# Fitting a nanobody to a charged helical surface

How does a binder cover a surface where acidic and basic side chains crowd around small nonpolar patches? Burying the patches sheds water, but every charge buried with them needs a polar partner. This is the problem posed by a site on a DUF7716 domain-containing protein from Sorangium, approached here with a 117-residue nanobody. All structures and outcomes described here come from computation, not experiment.

Target sequence: MGTPLLKEVLQNWQKYEPDDDIYVPSGTIVTLDTPVTILPFDRHRPRRFEDLEYILSFEQVRDAIVGLEAQLRRETSAEERLAAVLHYARYDAFIDPQHVSVGRLRE

Starting nanobody: QVQLVESGGGLVQSGDSLRLSCTASGRITNFASIGWYRQAPGKRRELVADILWNGNIYYADSVKGRFTISRDNTKDTVYLQMNSLKPEDTAVYYCNALSARLGQKYWGKGTQVTVSS

Predicted complex (target, then binder):
């Protein structure tokens, strides 16, 4: 399997196993065009390894997206999903739907 | 505060069926998701099945075809029908609900399911 772009992963989030973890290249700004590495959970794998950095699990991706969609009562775009996921990864909390427009993060 | 109360666990033999119930103190239609996790000794807690706010259902591959999740919105209750039980299904089963606000998950106390060979 190649290294899919984050846009593709977020557009198809339901296809991925909740226990899998998402890694991105270390030191990059995460965008929809970021290539991602998806690996099975491994309690011994460090957060950073081989120029990759863990951002969150697919269970957390599911929670962030489903939580946002439940509040909006609609499906969301990849851009909205990115905002929700990055907010969750940074703050361990769901993004406020009023701030889901591109690039905004919940304080 | 939401409370989730599970029931229906027990000791059964391989091939038996059990039905778990989870009753919520609030409206289950207000959750982003509601469903079941399990944790076997020495393993991490895993998602078994859930029902999303839009009615979509997820099953873990290990239980597809054997387990069925359903809900009764009038009783604020979610069920897990577990057929063709295997010793590998032995675990504590937890009801879980996801609130959309602030990423909050609510957990029941769990109910033990033990499947003897």
């Amino acid at each position: 399997m190649g290294t899919p772009l984050l846009k593709e992963v977020l557009q198809n989030w339901q296809k991925y196993e909740p226990d899998d973890d998402i890694y991105v290249p270390s030191g990059t700004i995460v965008t929809l065009d970021t290539p991602v590495t998806i690996l099975p959970f491994d309690r011994h794998r460090p957060r950073r390894f081989e120029d990759l950095e863990y951002i969150l699990s697919f269970e957390q991706v599911r929670d962030a997206i489903v939580g946002l969609e439940a509040q909006l009562r609609r499906e969301t775009s990849a851009e909205e999903r990115l905002a929700a996921v990055l907010h969750y990864a940074r703050y361990d909390a769901f993004i406020d739907p009023q701030h889901v427009s591109v690039g905004r993060l919940r304080e | 505060q939401v409370q989730l109360v599970e029931s229906g666990g027990g000791l059964v033999q391989s091939g038996d069926s059990l039905r778990l119930s989870c009753t919520a103190s609030g409206r289950i239609t207000n959750f982003a998701s509601i469903g079941w996790y399990r944790q076997a000794p020495g393993k991490r807690r895993e998602l078994v099945a859930d029902i999303l706010w839009n009615g979509n259902i997820y099953y873990a591959d290990s239980v597809k075809g054997r387990f069925t999740i359903s809900r009764d919105n009038t009783k604020d209750t979610v069920y897990l029908q577990m057929n063709s039980l295997k010793p590998e299904d032995t675990a504590v089963y937890y009801c879980n609900a996801l609130s959309a606000r602030l990423g909050q998950k609510y957990w029941g106390k769990g109910t033990q399911v033990t499947v003897s060979s």

Numbering is sequential along each chain and follows no antibody scheme. Mutations are always in the nanobody. Each round alters the parent sequence, the best design so far, and its mutations are discarded unless they are said to be kept.

## Round 1

Leu98 in CDR3 rests against target Asp63 and Phe94. What does Leu98Arg do?

The calculation strongly disfavors it, and no reliable pose emerges. Arginine might seem a partner for the aspartate, but its long, charged side chain is probably a poor substitute for leucine beside an aromatic ring.

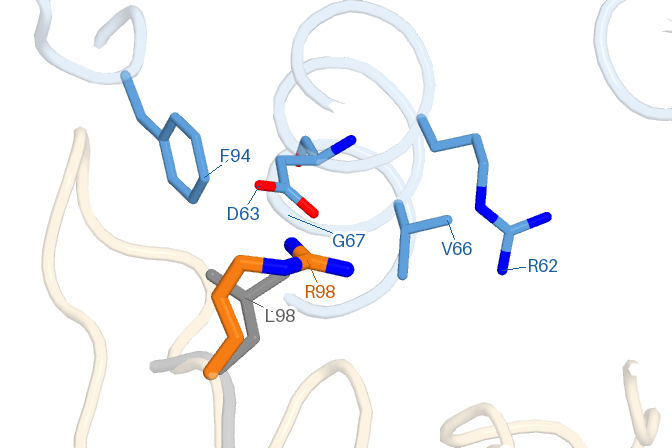
Leu98Arg, laid onto the parent's pose near target Asp63 and Phe94, with the old side chain gray, the new one orange and target residues blue. Only one of the repeated predictions is pictured each time, with dashes for its possible hydrogen bonds; the text goes by what most predictions agree on, which may be fewer bonds.

## Round 2

Asp50 in CDR2 forms a salt bridge with target Arg62, Leu98 meets target Asp63 and Phe94, and Ser99 grazes that phenylalanine. How does Asp50Arg/Leu98Met/Ser99Met fare?

It scores far below the parent, without a dependable binding geometry. Turning the partner of target Arg62 positive is a plausible cause, although the methionines may contribute.

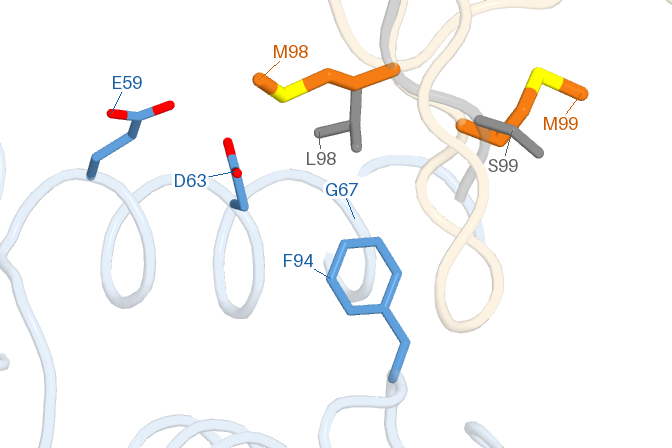
Leu98Met/Ser99Met, laid onto the parent's pose near target Asp63 and Phe94.

## Round 3

In CDR2, Leu52 touches target Val66, Trp53 lies across target Glu69, Ala70, Arg73 and Arg74, and Tyr58 meets target Pro18 and Arg62. What follows from Leu52Phe/Trp53Tyr/Tyr58Ile?

The variant underperforms badly in silico and cannot be placed with confidence. The residues remain largely hydrophobic, so their shapes may matter, but the three effects cannot be separated.

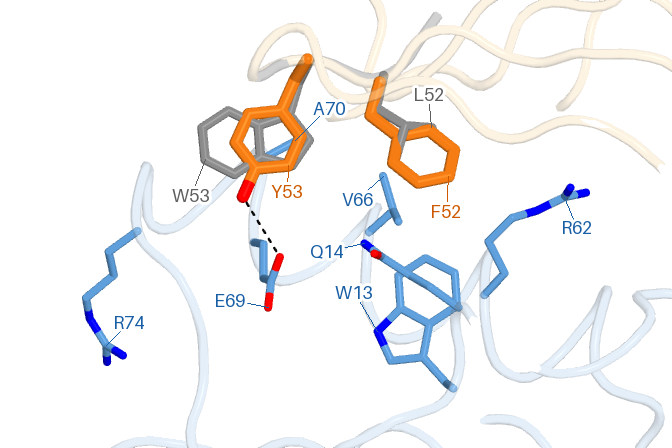
Trp53Tyr and Leu52Phe, with target Val66, Glu69, Ala70 and Arg74.

## Round 4

Ser33 in CDR1 makes no lasting contact with the target. What is the effect of Ser33Arg?

The modelled interface improves, and this variant becomes the parent sequence. Arg33 forms a salt bridge with target Asp63. That apparently outweighs its closeness to the positive target Arg62 and the loss of the bridge between nanobody Lys105 and target Glu59.

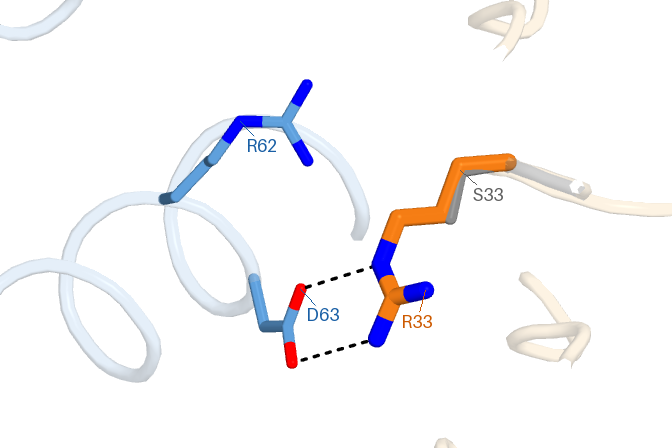
Ser33Arg, with target Arg62 and Asp63.

## Round 5

Ala32 sits against target Val66, Arg33 pairs with target Asp63, and Asp50 with target Arg62. How does Ala32Val/Arg33His/Asp50Lys compare?

It is computed to be highly unfavorable, with no trustworthy pose. As in round 2, a positive residue replaces the partner of target Arg62. Repulsion is a reasonable suspicion, though neither round changes position 50 alone.

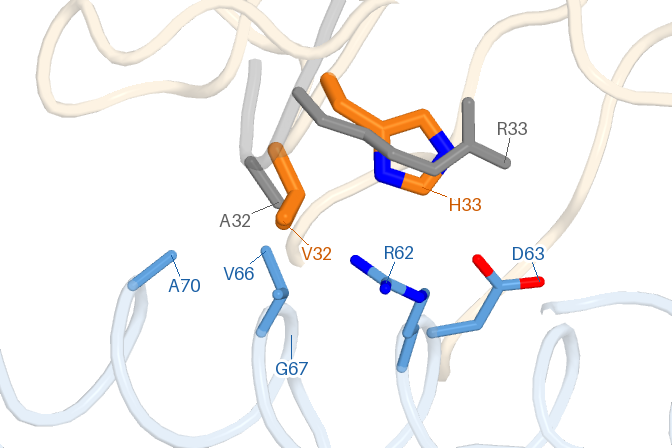
Ala32Val and Arg33His, with target Arg62, Asp63 and Val66.

## Round 6

Leu52 makes a nonpolar contact with target Val66. What happens with Leu52Arg?

The variant scores below the parent. Arg52 still leans on the valine, but brings its charge near target Arg62. With nanobody Arg33 already there, the region may hold too much positive charge.

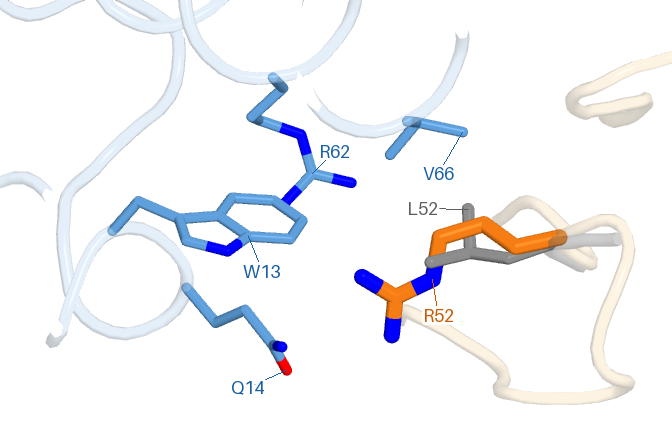
Leu52Arg, with target Arg62 and Val66.

## Round 7

At that same contact with target Val66, what does Leu52Pro do?

The modelled interface deteriorates. Pro52 only brushes target Arg62 and Val66. Its ring probably lacks the reach to cover the valine, and it may also constrain the CDR2 backbone.

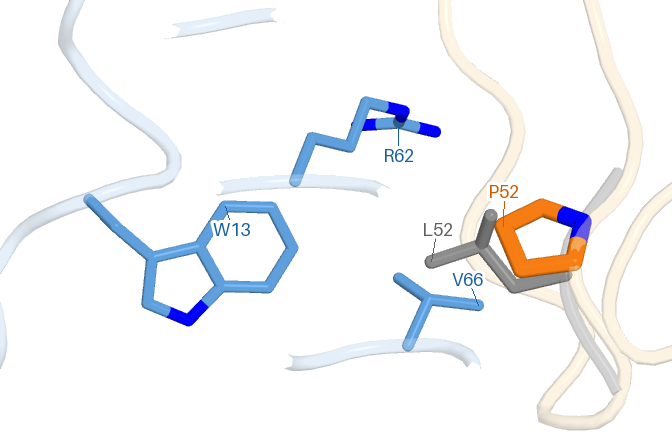
Leu52Pro, with target Arg62 and Val66.

## Round 8

Ala32 touches target Val66, Leu98 lies on target Asp63 and Phe94, and Gly103 just reaches that phenylalanine. What comes of Ala32Pro/Leu98Phe/Gly103Ile?

The calculation heavily disfavors the combination. Pro32 now meets target Ala70, Phe98 target Gly67, Ala70 and Phe94, and Ile103 target Gln71 and Phe94. Positions 32 and 98 give up target Val66 and Asp63, respectively, which suggests that added bulk displaces useful packing.

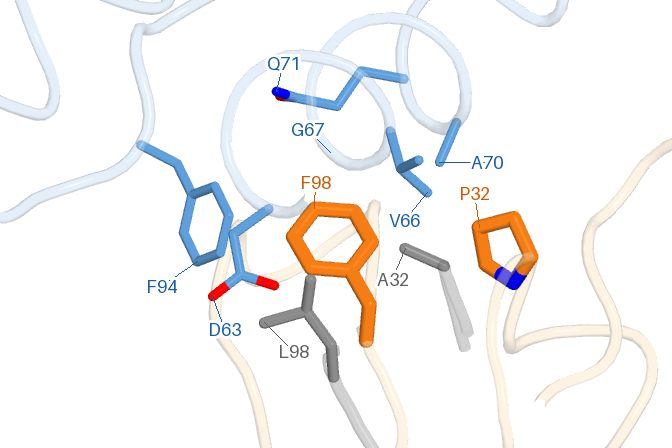
Leu98Phe and Ala32Pro, with target Val66, Gly67, Ala70 and Phe94.

## Round 9

Arg33 pairs with target Asp63 beside Arg62, the backbone of Ala100 hydrogen-bonds to target Gln71, and Arg101 has no stable contact. How does Arg33Leu/Ala100Gly/Arg101Gln perform?

It underperforms the parent in silico. Gly100 preserves the backbone bond, Gln101 skims target Gln71, and Leu33 only skims target Arg62, Asp63 and Val66. Nanobody Lys105 regains target Glu59, but this may not repay the lost polar contact at position 33.

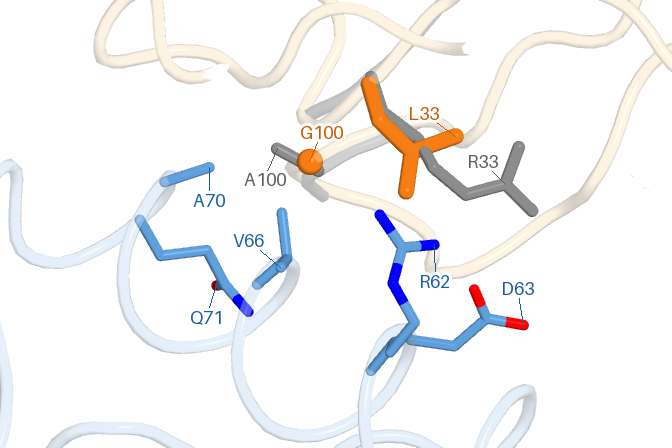
Ala100Gly and Arg33Leu, with target Arg62, Asp63, Val66 and Gln71.

## Round 10

Leu52 covers target Val66, Tyr58 target Pro18, and Leu98 target Asp63 and Phe94. What is the result of Leu52Gly/Tyr58Asp/Leu98Val?

The modelled interface deteriorates sharply, leaving no credible pose. Each mutation shrinks a packing side chain, so the combined loss of nonpolar surface is a likely explanation.

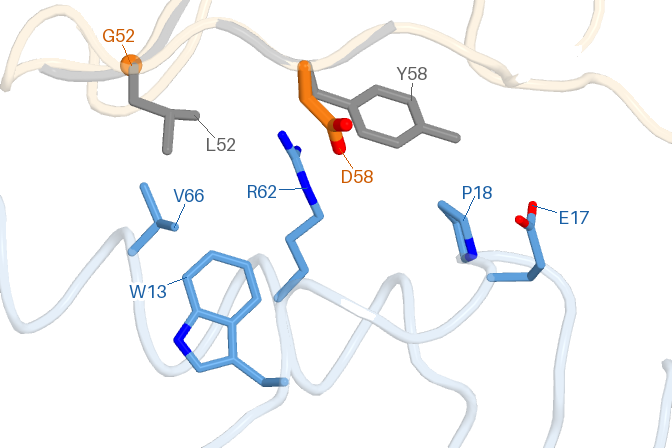
Tyr58Asp and Leu52Gly, laid onto the parent's pose near target Pro18 and Val66.

## Round 11

Arg33 bridges to target Asp63, Tyr58 rests on target Pro18, and Leu98 on target Asp63 and Phe94. Where does Arg33Leu/Tyr58Arg/Leu98Gln land?

It scores far below the parent, and its placement is uncertain. A salt bridge is removed while two packing residues become more polar, and any of these changes could be responsible.

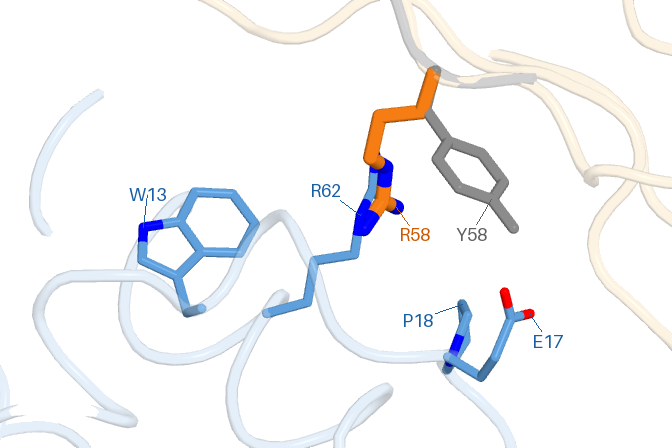
Tyr58Arg, laid onto the parent's pose near target Pro18 and Arg62.

## Round 12

Arg33 pairs with target Asp63 close to Arg62, Leu52 contacts target Val66, and Ser99 lightly touches target Phe94. What does Arg33Tyr/Leu52Arg/Ser99Asp do?

It outperforms the parent in silico, and all three mutations are kept. Tyr33 lies against target Arg62, Asp63 and Val66 and hydrogen-bonds to the aspartate. Arg52 packs on the valine without the charge conflict of round 6, perhaps helped by the neutral position 33. Asp99 makes no persistent contact.

The framework adjusts too. Nanobody Tyr37 leaves target Glu59 to touch Pro18 and hydrogen-bond to Arg62, while nanobody Arg44 trades target Phe41 for the backbone of Asp19. This round alone cannot apportion the credit.

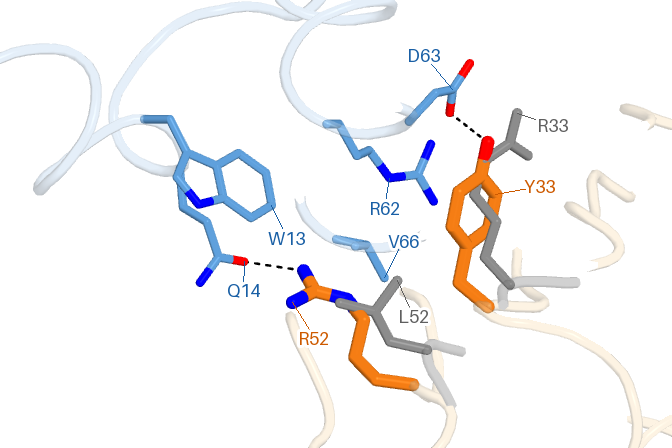
Arg33Tyr and Leu52Arg, with target Arg62, Asp63 and Val66.

## Round 13

Tyr33 spans target Arg62, Asp63 and Val66 and hydrogen-bonds to Asp63. What happens on reverting it with Tyr33Arg?

The reversion is computed to be unfavorable. The salt bridge to target Asp63 returns, but the broad packing disappears and the framework contacts largely revert. This single mutation shows that tyrosine is preferred in this background, probably because it combines a polar bond with a flat, uncharged surface.

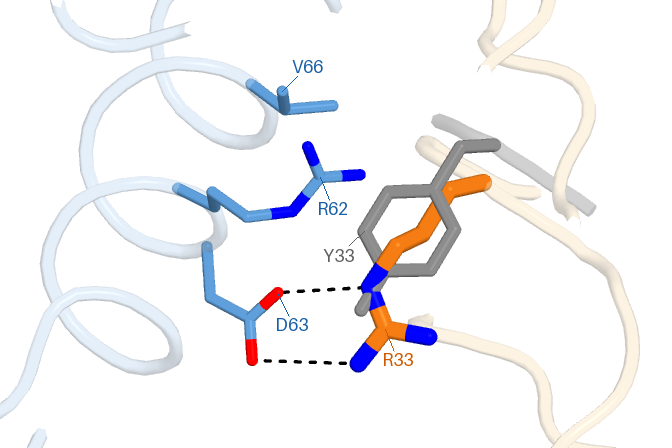
Tyr33Arg, with target Arg62, Asp63 and Val66.

## Round 14

Ala32 and Tyr33 both touch target Val66, Tyr33 also engages target Arg62 and Asp63, and Lys105 bridges to target Glu59 and Asp63. How does Ala32Asp/Tyr33Asp/Lys105Arg fare?

It is strongly disfavored by the calculation, which finds no convincing pose. Carboxylates probably suit neither the nonpolar valine nor the acidic target Asp63. The effect of Arg105 cannot be judged separately.

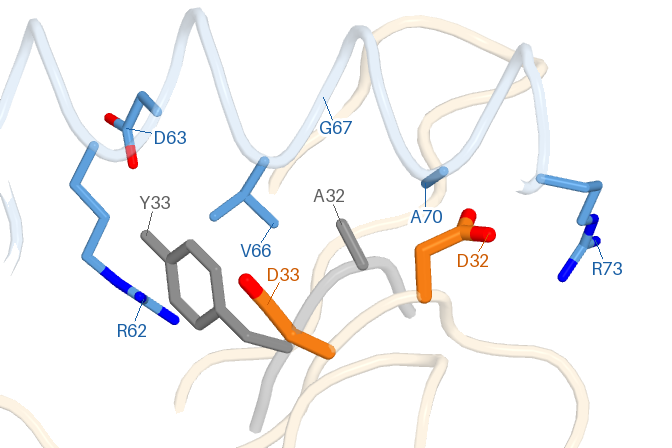
Tyr33Asp and Ala32Asp, with target Arg62, Asp63 and Val66.

## Round 15

Asn96 in CDR3 makes only glancing contact with target Arg62. What is the effect of Asn96Tyr?

The modelled interface deteriorates greatly. Tyr96 makes no closer contact. Nanobody Tyr37 loses target Pro18, and nanobody Arg44 exchanges its bonds to the target's Asp19 backbone and Asp20 for a salt bridge with Asp19. The ring may crowd its neighbors, but the contacts do not fully explain so large a drop.

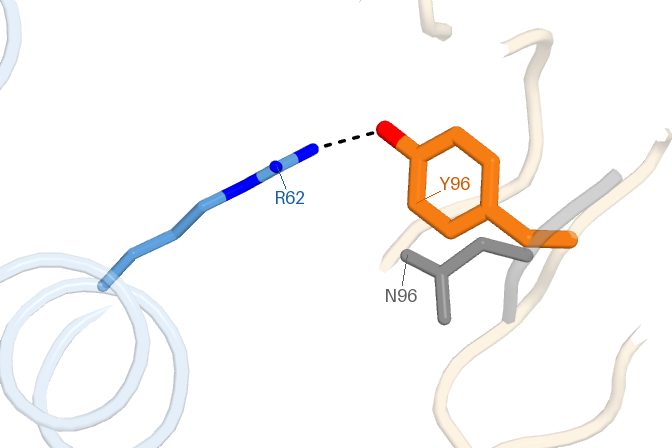
Asn96Tyr, with target Arg62.

## Round 16

Leu98 reaches both target Asp63 and Phe94. What follows from Leu98Val?

The variant falls far short of the parent in silico. Val98 retains target Phe94 but not Asp63, nanobody Tyr33 slips off target Val66, and the framework contacts rearrange. Together with round 1, this suggests that the position needs leucine's length and shape as well as its hydrophobicity.

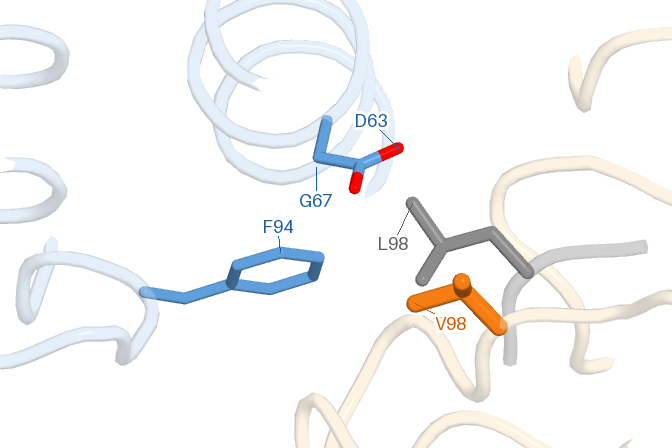
Leu98Val, with target Asp63 and Phe94.

## Round 17

Tyr33 covers target Arg62, Asp63 and Val66, Trp53 covers target Glu69, Ala70, Arg73 and Arg74, and Gly103 grazes target Phe94. How does Tyr33Arg/Trp53Phe/Gly103Pro compare?

It is computed to be very unfavorable. Arg33 pairs with target Asp63 and Pro103 settles against target Phe94, but Phe53 reaches only target Glu69 and Ala70. The drop exceeds that of Tyr33Arg alone, suggesting a further cost from the smaller ring, the proline or both.

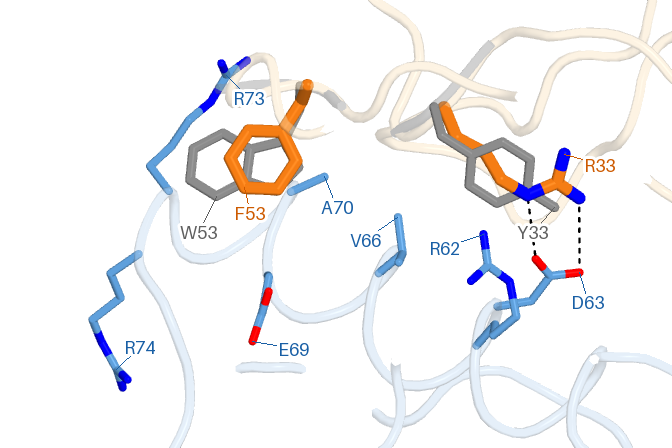
Trp53Phe and Tyr33Arg, with target Asp63, Glu69, Ala70, Arg73 and Arg74.

## Round 18

Arg52 leans on target Val66, while Asn30 and Arg101 have no regular partners. What does Asn30Asp/Arg52Gln/Arg101Ala do?

It scores below the parent. Gln52 keeps the valine contact, Asp30 remains unengaged, and Ala101 brushes target Gln71. These local contacts explain little. Every mutation makes the nanobody more negative, which may matter at this acid-rich site, and nanobody Arg44 loses its bridge to target Asp20.

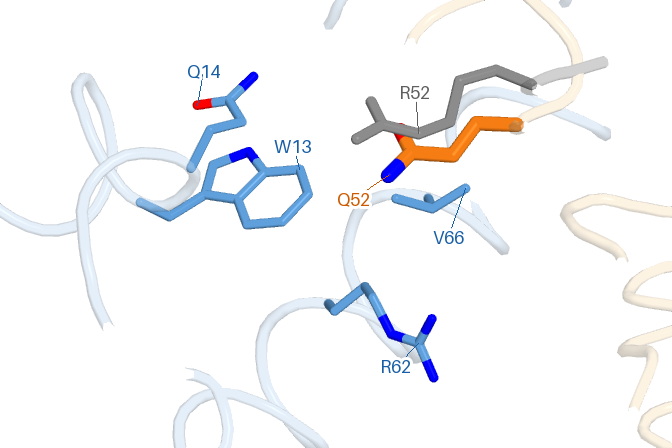
Arg52Gln, with target Arg62 and Val66.

## Round 19

Ala32 meets target Val66, Trp53 spreads over target Glu69, Ala70, Arg73 and Arg74, and Gly103 lies at the edge of target Phe94. What comes of Ala32Leu/Trp53Tyr/Gly103Trp?

The calculation disfavors it by a wide margin. The nanobody shifts position, with Leu32 on target Val66 and Gly67, Trp103 on target Phe94, and Tyr53 retaining only target Ala70. Added bulk may push the binder aside while the smaller ring at 53 covers less.

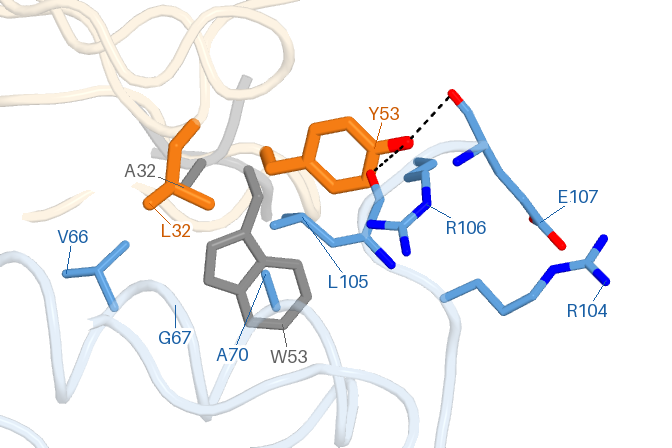
Trp53Tyr and Ala32Leu, with target Val66, Gly67 and Ala70.

## The resulting design

The best design is that of round 12, which differs from the start by Ser33Tyr/Leu52Arg/Ser99Asp. It scores far above the starting nanobody, and its interface is predicted with moderate confidence.

Final sequence: QVQLVESGGGLVQSGDSLRLSCTASGRITNFAYIGWYRQAPGKRRELVADIRWNGNIYYADSVKGRFTISRDNTKDTVYLQMNSLKPEDTAVYYCNALDARLGQKYWGKGTQVTVSS

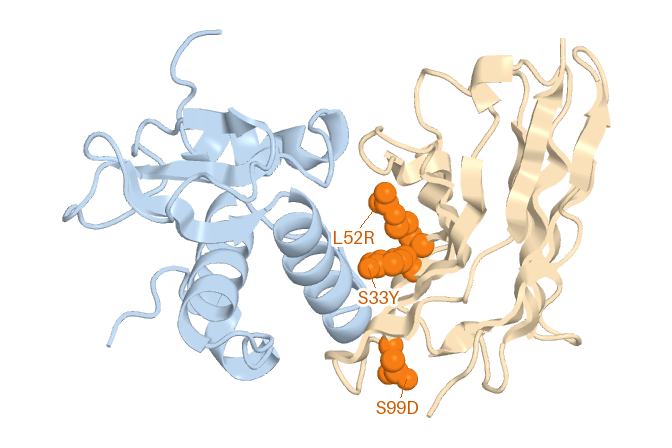
The whole final complex, with the target pale blue, the nanobody pale orange and the side chains that differ from the start as orange spheres.

## What this target wants from a binder

The predictions favor close packing around target Arg62, Asp63 and Val66. Single mutations give the clearest evidence: tyrosine at nanobody position 33 to pack and hydrogen-bond, leucine at 98 to reach target Asp63 and Phe94, and the compact asparagine over tyrosine at 96. Position 52 appears to need enough length to cover target Val66, with arginine favored only in the company of Tyr33 and Asp99.

Combined mutations give weaker support for a small residue at 32, an acid at 50 opposite target Arg62, and tryptophan at 53 across target Glu69, Ala70, Arg73 and Arg74. In the model, nanobody Arg44, Arg45 and Lys105 complement the acidic patch of target Asp19, Asp20, Glu59 and Asp63, while nanobody Tyr37 and Leu47 also engage target Arg62.

The predictions argue against piling positive charge around target Arg62, and against shortening or charging position 98. More tentatively, they discourage acids at 32 and 33, smaller rings at 53, and added bulk at 32 or 103.